# Fitting a nanobody to a DUF1636 protein

The target is a DUF1636 domain-containing protein from Pseudomonadota: MILYVCTTCTSDGSFVETVRKGLPELDVKAVDCMSGCTRAQTVAFRAPGKVAYLFGDITAADLPNLRTFADLYVTSPDGTFADARVLDDLRTKALARIPA

The starting binder is a nanobody: QVQLQESGGGLVQPGGSLRLSCAASGSITDHRIMGWYRQAPGKQREPVAISLRGGRLYYAEPVKGRFTISRDNAQNKVYLQMNSLKPEDTAVYYCWLHDYRRREESWGQGTQVTVSS

Predicted complex (target, then binder):
Amino acid sequence: MILYVCTTCTSDGSFVETVRKGLPELDVKAVDCMSGCTRAQTVAFRAPGKVAYLFGDITAADLPNLRTFADLYVTSPDGTFADARVLDDLRTKALARIPA
Amino acid sequence: QVQLQESGGGLVQPGGSLRLSCAASGSITDHRIMGWYRQAPGKQREPVAISLRGGRLYYAEPVKGRFTISRDNAQNKVYLQMNSLKPEDTAVYYCWLHDYRRREESWGQGTQVTVSS
């Protein structure tokens, strides 16, 4: 599982370090653009054989819900979820689901 | 590699209860998540109940309100209390652990749960 963080969504690109500090156990990769900057800040989860997810409108306040998403993502063989209510308002921030 | 030892499976009548237990080797820390999967005959292995980080819990829809997962970090154990058991709950139940530091997952050997009159 890789967590991608857009570096061009803020003027200084500092959110990558905020994510690395808040989620130090995850493999975090900085990327220049994921075509979601109108809904900045953007992040994406990807893993082999799983649905990929793009989230927008992310702030530091979302870090606990991103941690819960990561936990659920590792439990799902295909990256799909029957029930995502445990993710609170992160559910409303999904911009795209990309089939495996 | 983390080793998982399961216990508590068996044969029970519909409406009965069982408690599964799983012991993990090594310390349970904030980089490890644990839970239970099950596999019924002819079906794929599926998550049942997972102890997520931050005190959050996941339950599969068919077991909500009947099953309760709990975790004892001091003893490196996870438990599954199964109440109001139904024939549809008949499966091999597997303890599961994901280790974020090692980027590994571990499985127990499985314990058979059979719900039949």

The site on the target centres on a helical stretch from Arg67 to Thr75, with acidic Asp71 beside hydrophobic Leu72 and Val74. Loop residues, including Glu25, Leu26 and Asp27, border it. The nanobody approaches with its three binding loops (CDR1, CDR2 and CDR3) and part of its framework, and its residues are numbered sequentially, without an antibody scheme.

All structures and binding outcomes here come from computation, not measurement. Each candidate is made from the best design so far and compared with it.

## The helical face

Would the nanobody bind better or worse after changing isoleucine 33 to lysine and arginine 53 to histidine? Far worse, the prediction says. Ile33 in CDR1 rests against target Asp71, while Arg53 in CDR2 forms salt bridges with target Glu25 and Asp71. Lysine might seem a natural partner for aspartate, but no reliable complex emerges, and the blame cannot be divided.

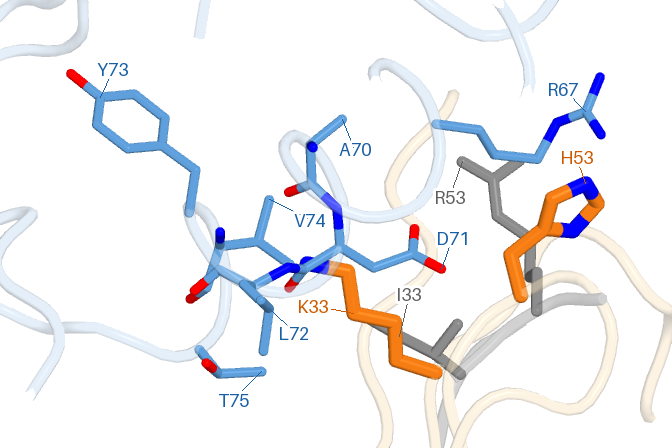
Lys33 and His53 laid onto the earlier pose near target Arg67 and Asp71, with old side chains gray, new ones orange and target residues blue. Dashes in these pictures mark polar contacts in a single prediction; the text goes by what most predictions agree on, which may be fewer bonds.

Does changing isoleucine 50 to aspartate and tyrosine 100 to histidine compromise predicted binding? Yes, severely, leaving the placement uncertain. Ile50 in CDR2 touches target Thr75, and Tyr100 in CDR3 lies across target Glu25, Leu26 and Val74 while hydrogen bonding to Ala70 and Asp71. Burying a charge or shrinking that ring could each be costly.

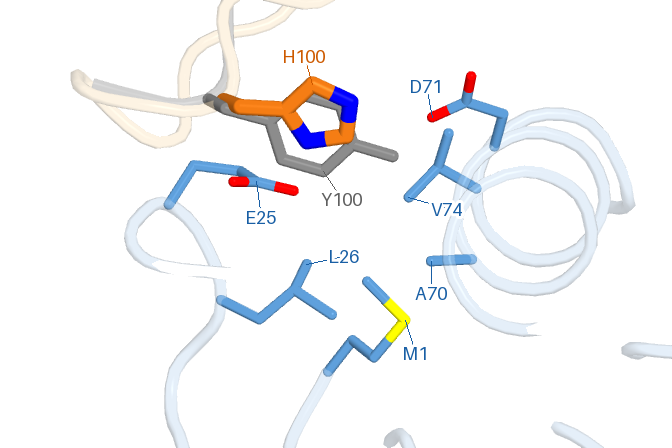
Tyrosine 100 to histidine, laid onto the earlier pose near target Leu26, Asp71 and Val74.

Should isoleucine 33 to lysine with leucine 57 to phenylalanine count as a gain in binding? No, a large loss is predicted, without a dependable pose. Leu57 in CDR2 only grazes target Val86, so suspicion falls on Lys33, now shared by two unsuccessful candidates.

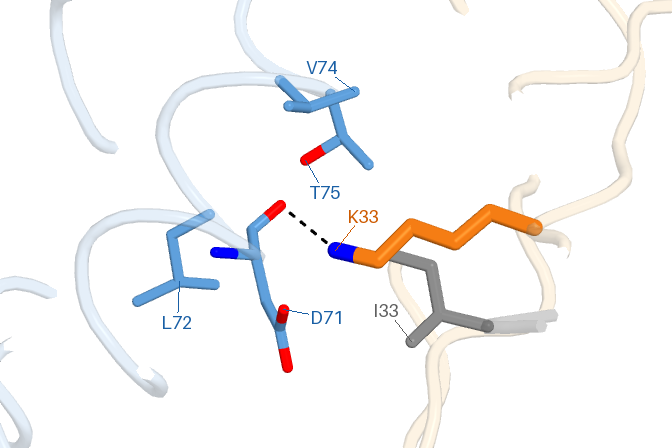
Isoleucine 33 to lysine beside target Asp71, Leu72, Val74 and Thr75.

In the model, do leucine 52 to arginine and arginine 53 to lysine tighten or loosen the complex? They loosen it greatly, and no trustworthy arrangement appears. Lysine preserves the charge at 53, but arginine puts a long, charged group where CDR2's Leu52 meets target Asp71 and Leu72, plausibly disturbing a snug fit.

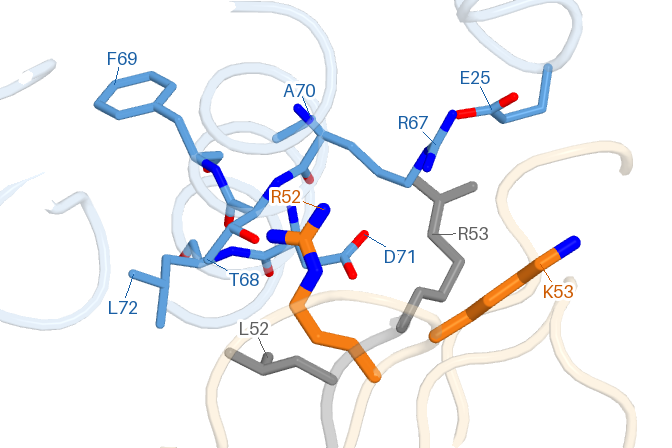
Arg52 and Lys53 laid onto the earlier pose near target Glu25, Asp71 and Leu72.

## CDR2 and the rim of the site

Is changing glycine 54 to glutamate and arginine 56 to lysine deleterious? No, it is predicted to be advantageous. Gly54 has no steady contact, whereas Glu54 forms a salt bridge with target Arg67. Lys56 keeps a hydrogen bond to target Thr68 but gives up arginine's links to Asn65, Val86 and Asp88. Either substitution could be responsible, and both carry forward into the new best design.

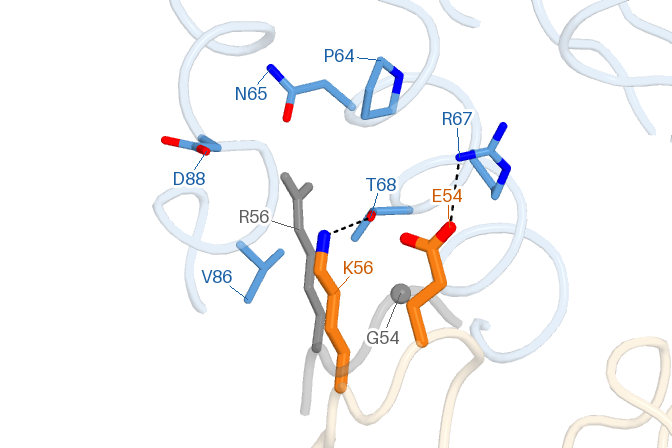
Glu54 and Lys56 replacing glycine and arginine near target Arg67, Thr68 and Asp88.

Would binding be better or worse with arginine 53 to serine and arginine 103 to glutamine? Neither: it is predicted to be similar, so the pair is not kept. Ser53 trades its salt bridges for hydrogen bonds to target Arg67 and Asp71, and the backbone bond to Asp71 survives. In CDR3, Gln103 exchanges a salt bridge with target Asp27 for a hydrogen bond to the backbone of target Met1. These charges appear replaceable.

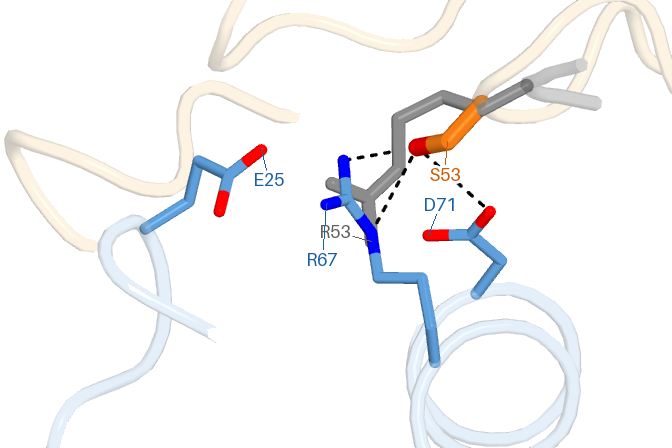
Arginine 53 to serine among target Glu25, Arg67 and Asp71.

Do isoleucine 33 to tyrosine and tyrosine 100 to phenylalanine compromise binding? Yes, heavily, according to the model, which cannot settle on a complex. Phenylalanine lacks the hydroxyl that hydrogen bonds near target Asp71, while Tyr33 adds bulk against that same residue. This pair alone cannot separate the effects.

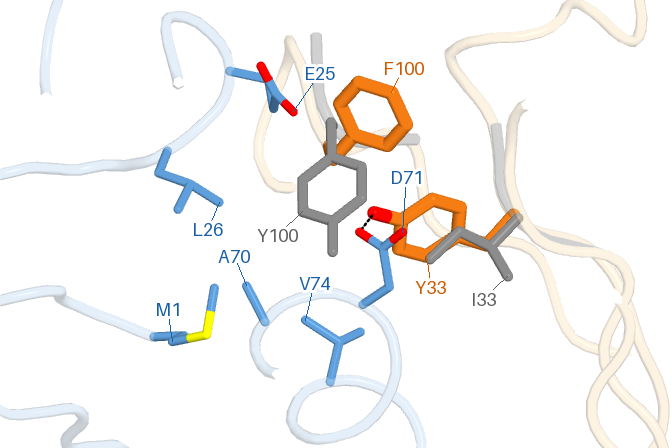
Tyr33 and Phe100 near target Ala70, Asp71 and Val74.

Is leucine 52 to alanine with tyrosine 58 to glycine a gain-of-binding variant? No, it loses predicted binding. Both original side chains cover target Leu72. Ala52 reaches only target Asp71 and Gly58 makes no lasting contact, so uncovering that hydrophobic patch is a likely cause.

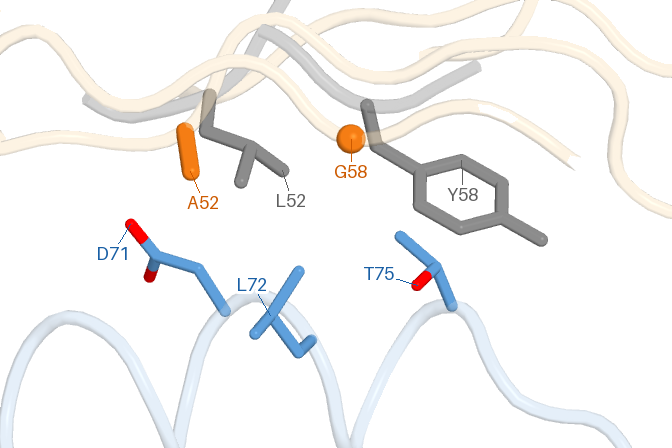
Ala52 and Gly58 beside target Asp71, Leu72 and Thr75.

Do histidine 31 to serine and arginine 53 to serine tighten or loosen the modelled complex? Neither, and the best design so far stands. Ser31 in CDR1 settles against target Glu25, which histidine only brushes. Ser53 again hydrogen bonds to target Arg67 and Asp71, while Glu54 loses its salt bridge with little apparent net cost.

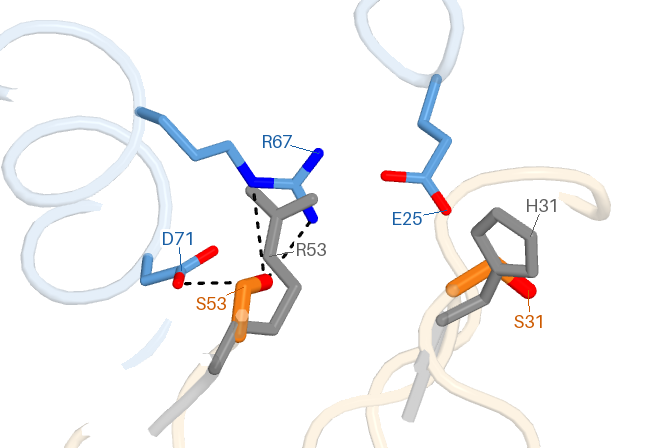
Serines at 31 and 53 near target Glu25, Arg67 and Asp71.

## Around target Asp71 and Val74

Are histidine 98 to proline and tyrosine 100 to arginine deleterious? Yes, strongly so in the prediction, which offers no credible pose. Both original CDR3 rings touch target Val74. Proline may distort the loop, and arginine may be a poor substitute for an aromatic face despite the acidic neighbours.

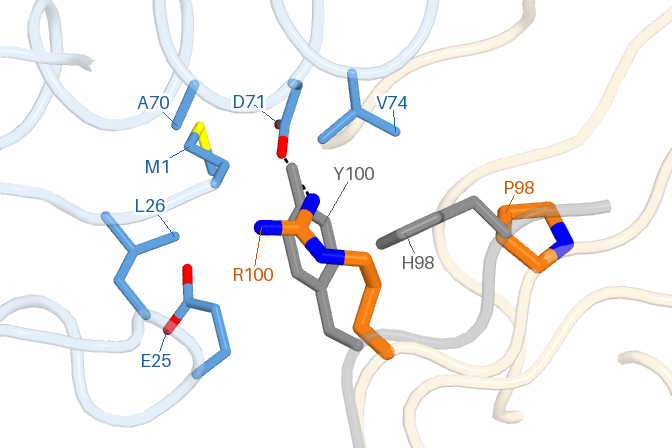
Pro98 and Arg100 near target Glu25, Asp71 and Val74.

Would the nanobody fare better or worse with arginine 53 to leucine and tyrosine 100 to alanine? Its predicted binding is much worse, with no clear docking position. Leucine's side chain cannot hydrogen bond to target Glu25 or Asp71, and alanine removes the ring spanning target Leu26 and Val74. Since position 53 accepts serine, the missing ring is the likelier problem.

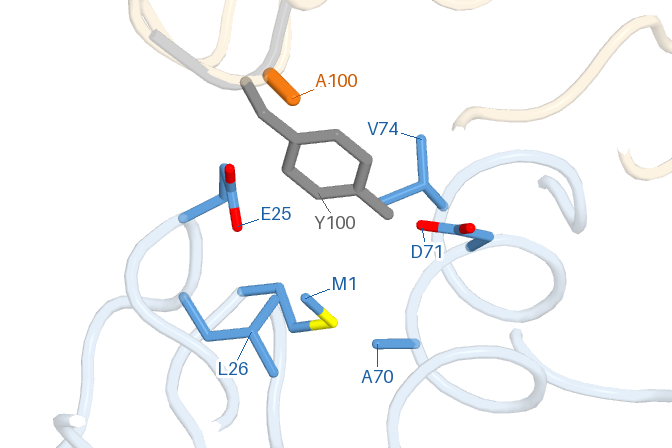
Tyrosine 100 to alanine near target Leu26, Asp71 and Val74.

Does putting tyrosine in place of both leucine 52 and arginine 53 compromise binding? Yes, predicted binding falls sharply and the pose becomes unreliable. Both positions sit against target Asp71, and there may be too little room for one or both rings.

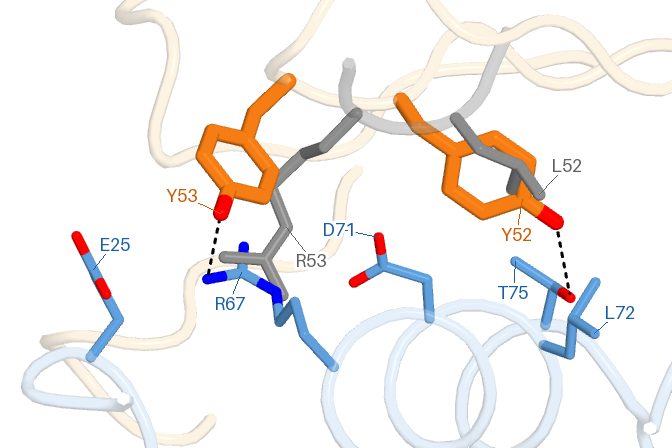
Tyrosines at 52 and 53 near target Arg67, Asp71 and Leu72.

Do histidine 31 to asparagine and isoleucine 33 to tryptophan bring a gain in binding? No, the model predicts a large loss and finds no convincing complex. His31 barely reaches target Glu25 and has tolerated serine. That points to Trp33, which, like lysine and tyrosine, may overfill the space beside target Asp71.

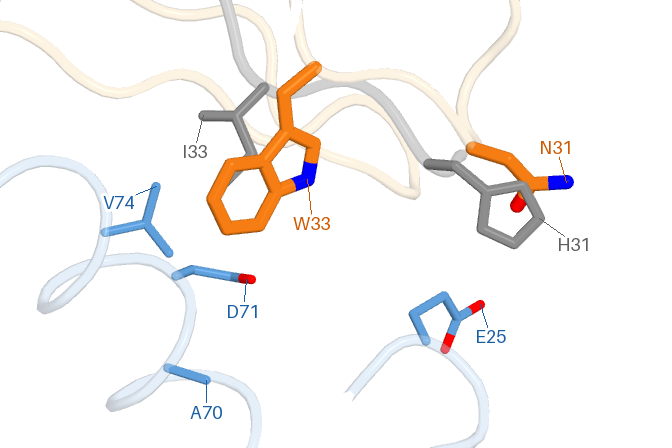
Asn31 and Trp33 near target Glu25, Asp71 and Val74.

## CDR2 and its flanks

In the model, do arginine 53 to tyrosine and glutamate 54 to tyrosine tighten or loosen the complex? It stays about as tight, and neither is kept. Tyr53 leans on target Arg67 and retains the backbone bond to Asp71. Tyr54 swaps a salt bridge for contact with target Pro64, and the nanobody's Arg101 now pairs with target Glu25. A ring can fit at 53, which implicates Tyr52 in the earlier double-tyrosine result.

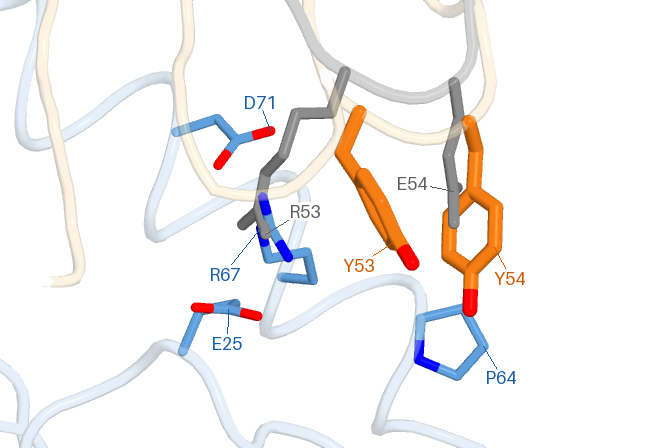
Tyrosines at 53 and 54 near target Pro64, Arg67 and Asp71.

Are leucine 52 to glycine and arginine 103 to alanine deleterious? Yes, the predicted loss is large. Gly52 leaves target Leu72 and scarcely reaches Asp71, while Ala103 loses the salt bridge to target Asp27. That bridge was given up earlier without net harm, so the loss of Leu52 probably matters more.

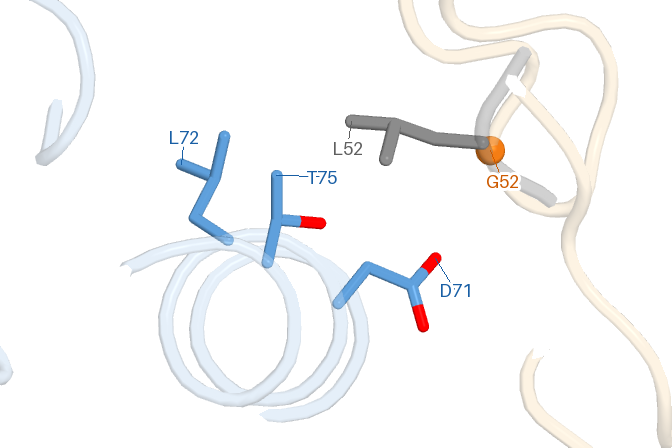
Leucine 52 to glycine beside target Asp71, Leu72 and Thr75.

Would binding be better or worse after histidine 31 to arginine and isoleucine 50 to leucine? Worse, by the model's estimate. Arg31 only skims target Pro24 and Glu25, and Leu50 meets target Thr75 as isoleucine does. The nanobody's Pro47 loses touch with target Pro77, but so it does in neutral candidates, leaving this result unexplained.

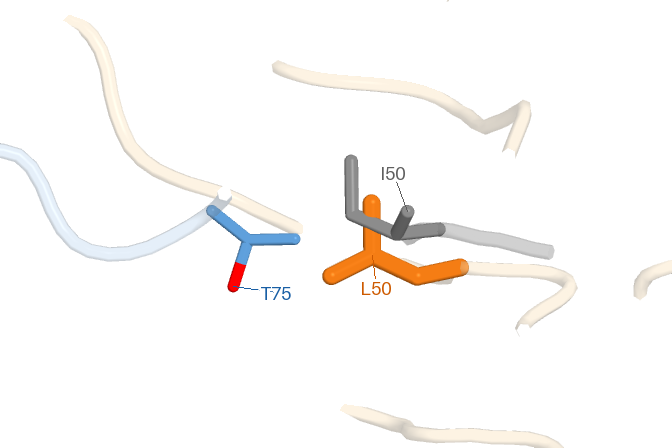
Isoleucine 50 to leucine beside target Thr75.

## Where CDR2 and CDR3 meet the helix

Do glutamate 54 to lysine and tyrosine 100 to phenylalanine compromise binding? No, they are a predicted improvement, and both join the best design so far. Lys54 lies against target Arg67 despite their like charges, so the former salt bridge seems dispensable. Phe100 loses the hydrogen bonds but still covers target Glu25, Leu26, Asp71 and Val74, and also rests against Ala70. The contacts do not readily explain the gain, though they make Tyr33 the likely culprit in the earlier Phe100 candidate.

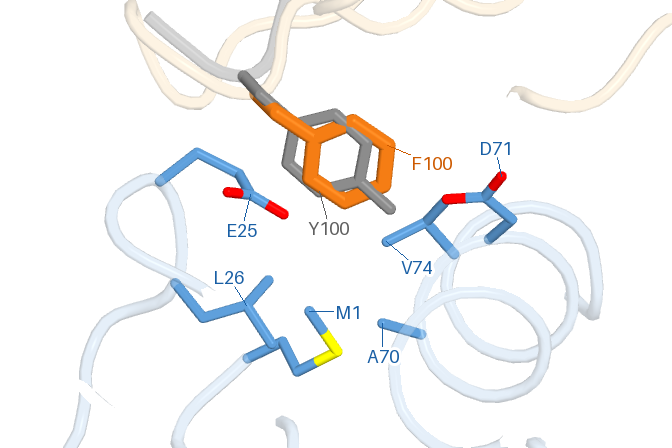
Tyrosine 100 to phenylalanine among target Leu26, Ala70, Asp71 and Val74.

Should arginine 53 to glutamine with phenylalanine 100 to tyrosine be considered a gain? Yes, it gains predicted binding, and both carry forward. Gln53 replaces the salt bridges to target Glu25 and Asp71 with hydrogen bonds, and as a neutral residue may sit more comfortably near target Arg67 and the nanobody's Lys54. Tyr100 restores hydrogen bonds to target Ala70 and Asp71. Neither substitution can take sole credit.

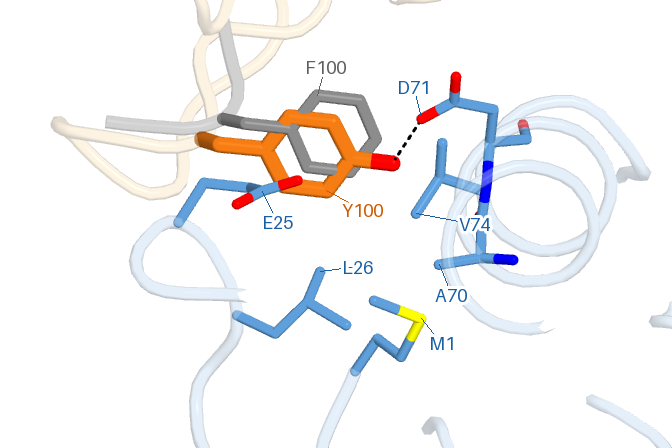
Phenylalanine 100 to tyrosine near target Ala70, Asp71 and Val74.

Do histidine 98 to tryptophan and tyrosine 100 to histidine tighten or loosen the modelled complex? They loosen it considerably. Trp98 still touches target Val74. His100 keeps a hydrogen bond to the side chain of target Asp71 but loses those to the backbone of Ala70 and Asp71. Since phenylalanine manages without them, histidine's smaller, more polar ring or tryptophan's bulk is a likelier cause.

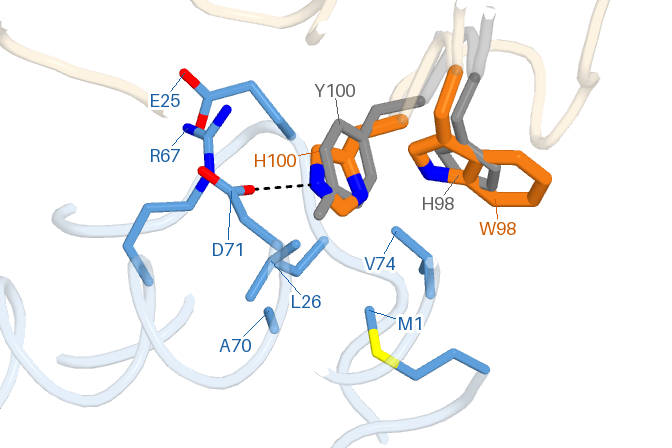
Trp98 and His100 near target Leu26, Asp71 and Val74.

## What this target wants

The best design overall carries Gln53, Lys54 and Lys56, with Tyr100 restored. It is predicted to bind far better than the starting nanobody, with a confidently modelled interface.

Its sequence is: QVQLQESGGGLVQPGGSLRLSCAASGSITDHRIMGWYRQAPGKQREPVAISLQKGKLYYAEPVKGRFTISRDNAQNKVYLQMNSLKPEDTAVYYCWLHDYRRREESWGQGTQVTVSS

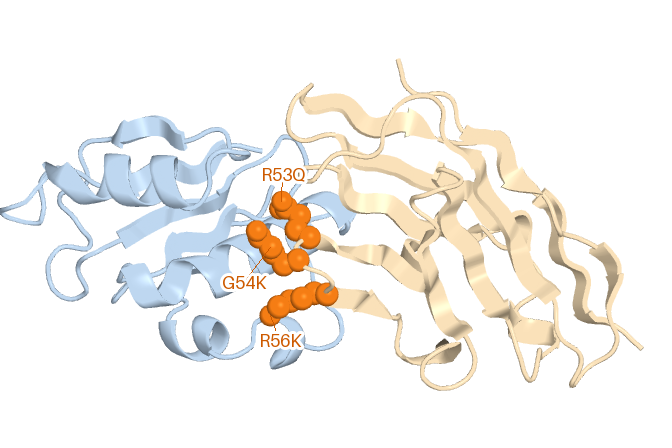
The whole final complex, with the target pale blue, the nanobody pale orange and side chains that differ from the start as orange spheres.

The predictions favor well-fitted hydrophobic side chains against the target's helix: Ile33 beside target Asp71, Ile50 against Thr75, and Leu52 and Tyr58 over Leu72. Position 100 appears to need a six-membered aromatic ring, tyrosine or phenylalanine, across target Leu26 and Val74. Alongside it, the nanobody's Trp96 and His98 cover target Val74, and its Tyr37 hydrogen bonds to the backbone of target Thr75.

The rim is more forgiving. Position 53 accepts varied side chains while keeping its backbone bond to target Asp71, with glutamine in the best combination. Position 54 tolerates either charge, and no tested salt bridge looks essential.

Although every substitution came with a partner, the predictions argue against enlarging Ile33, shrinking or enlarging Leu52, altering Ile50 or His98, or putting histidine, arginine or alanine at 100. They favor preserving the fit of this core and varying the polar residues around it.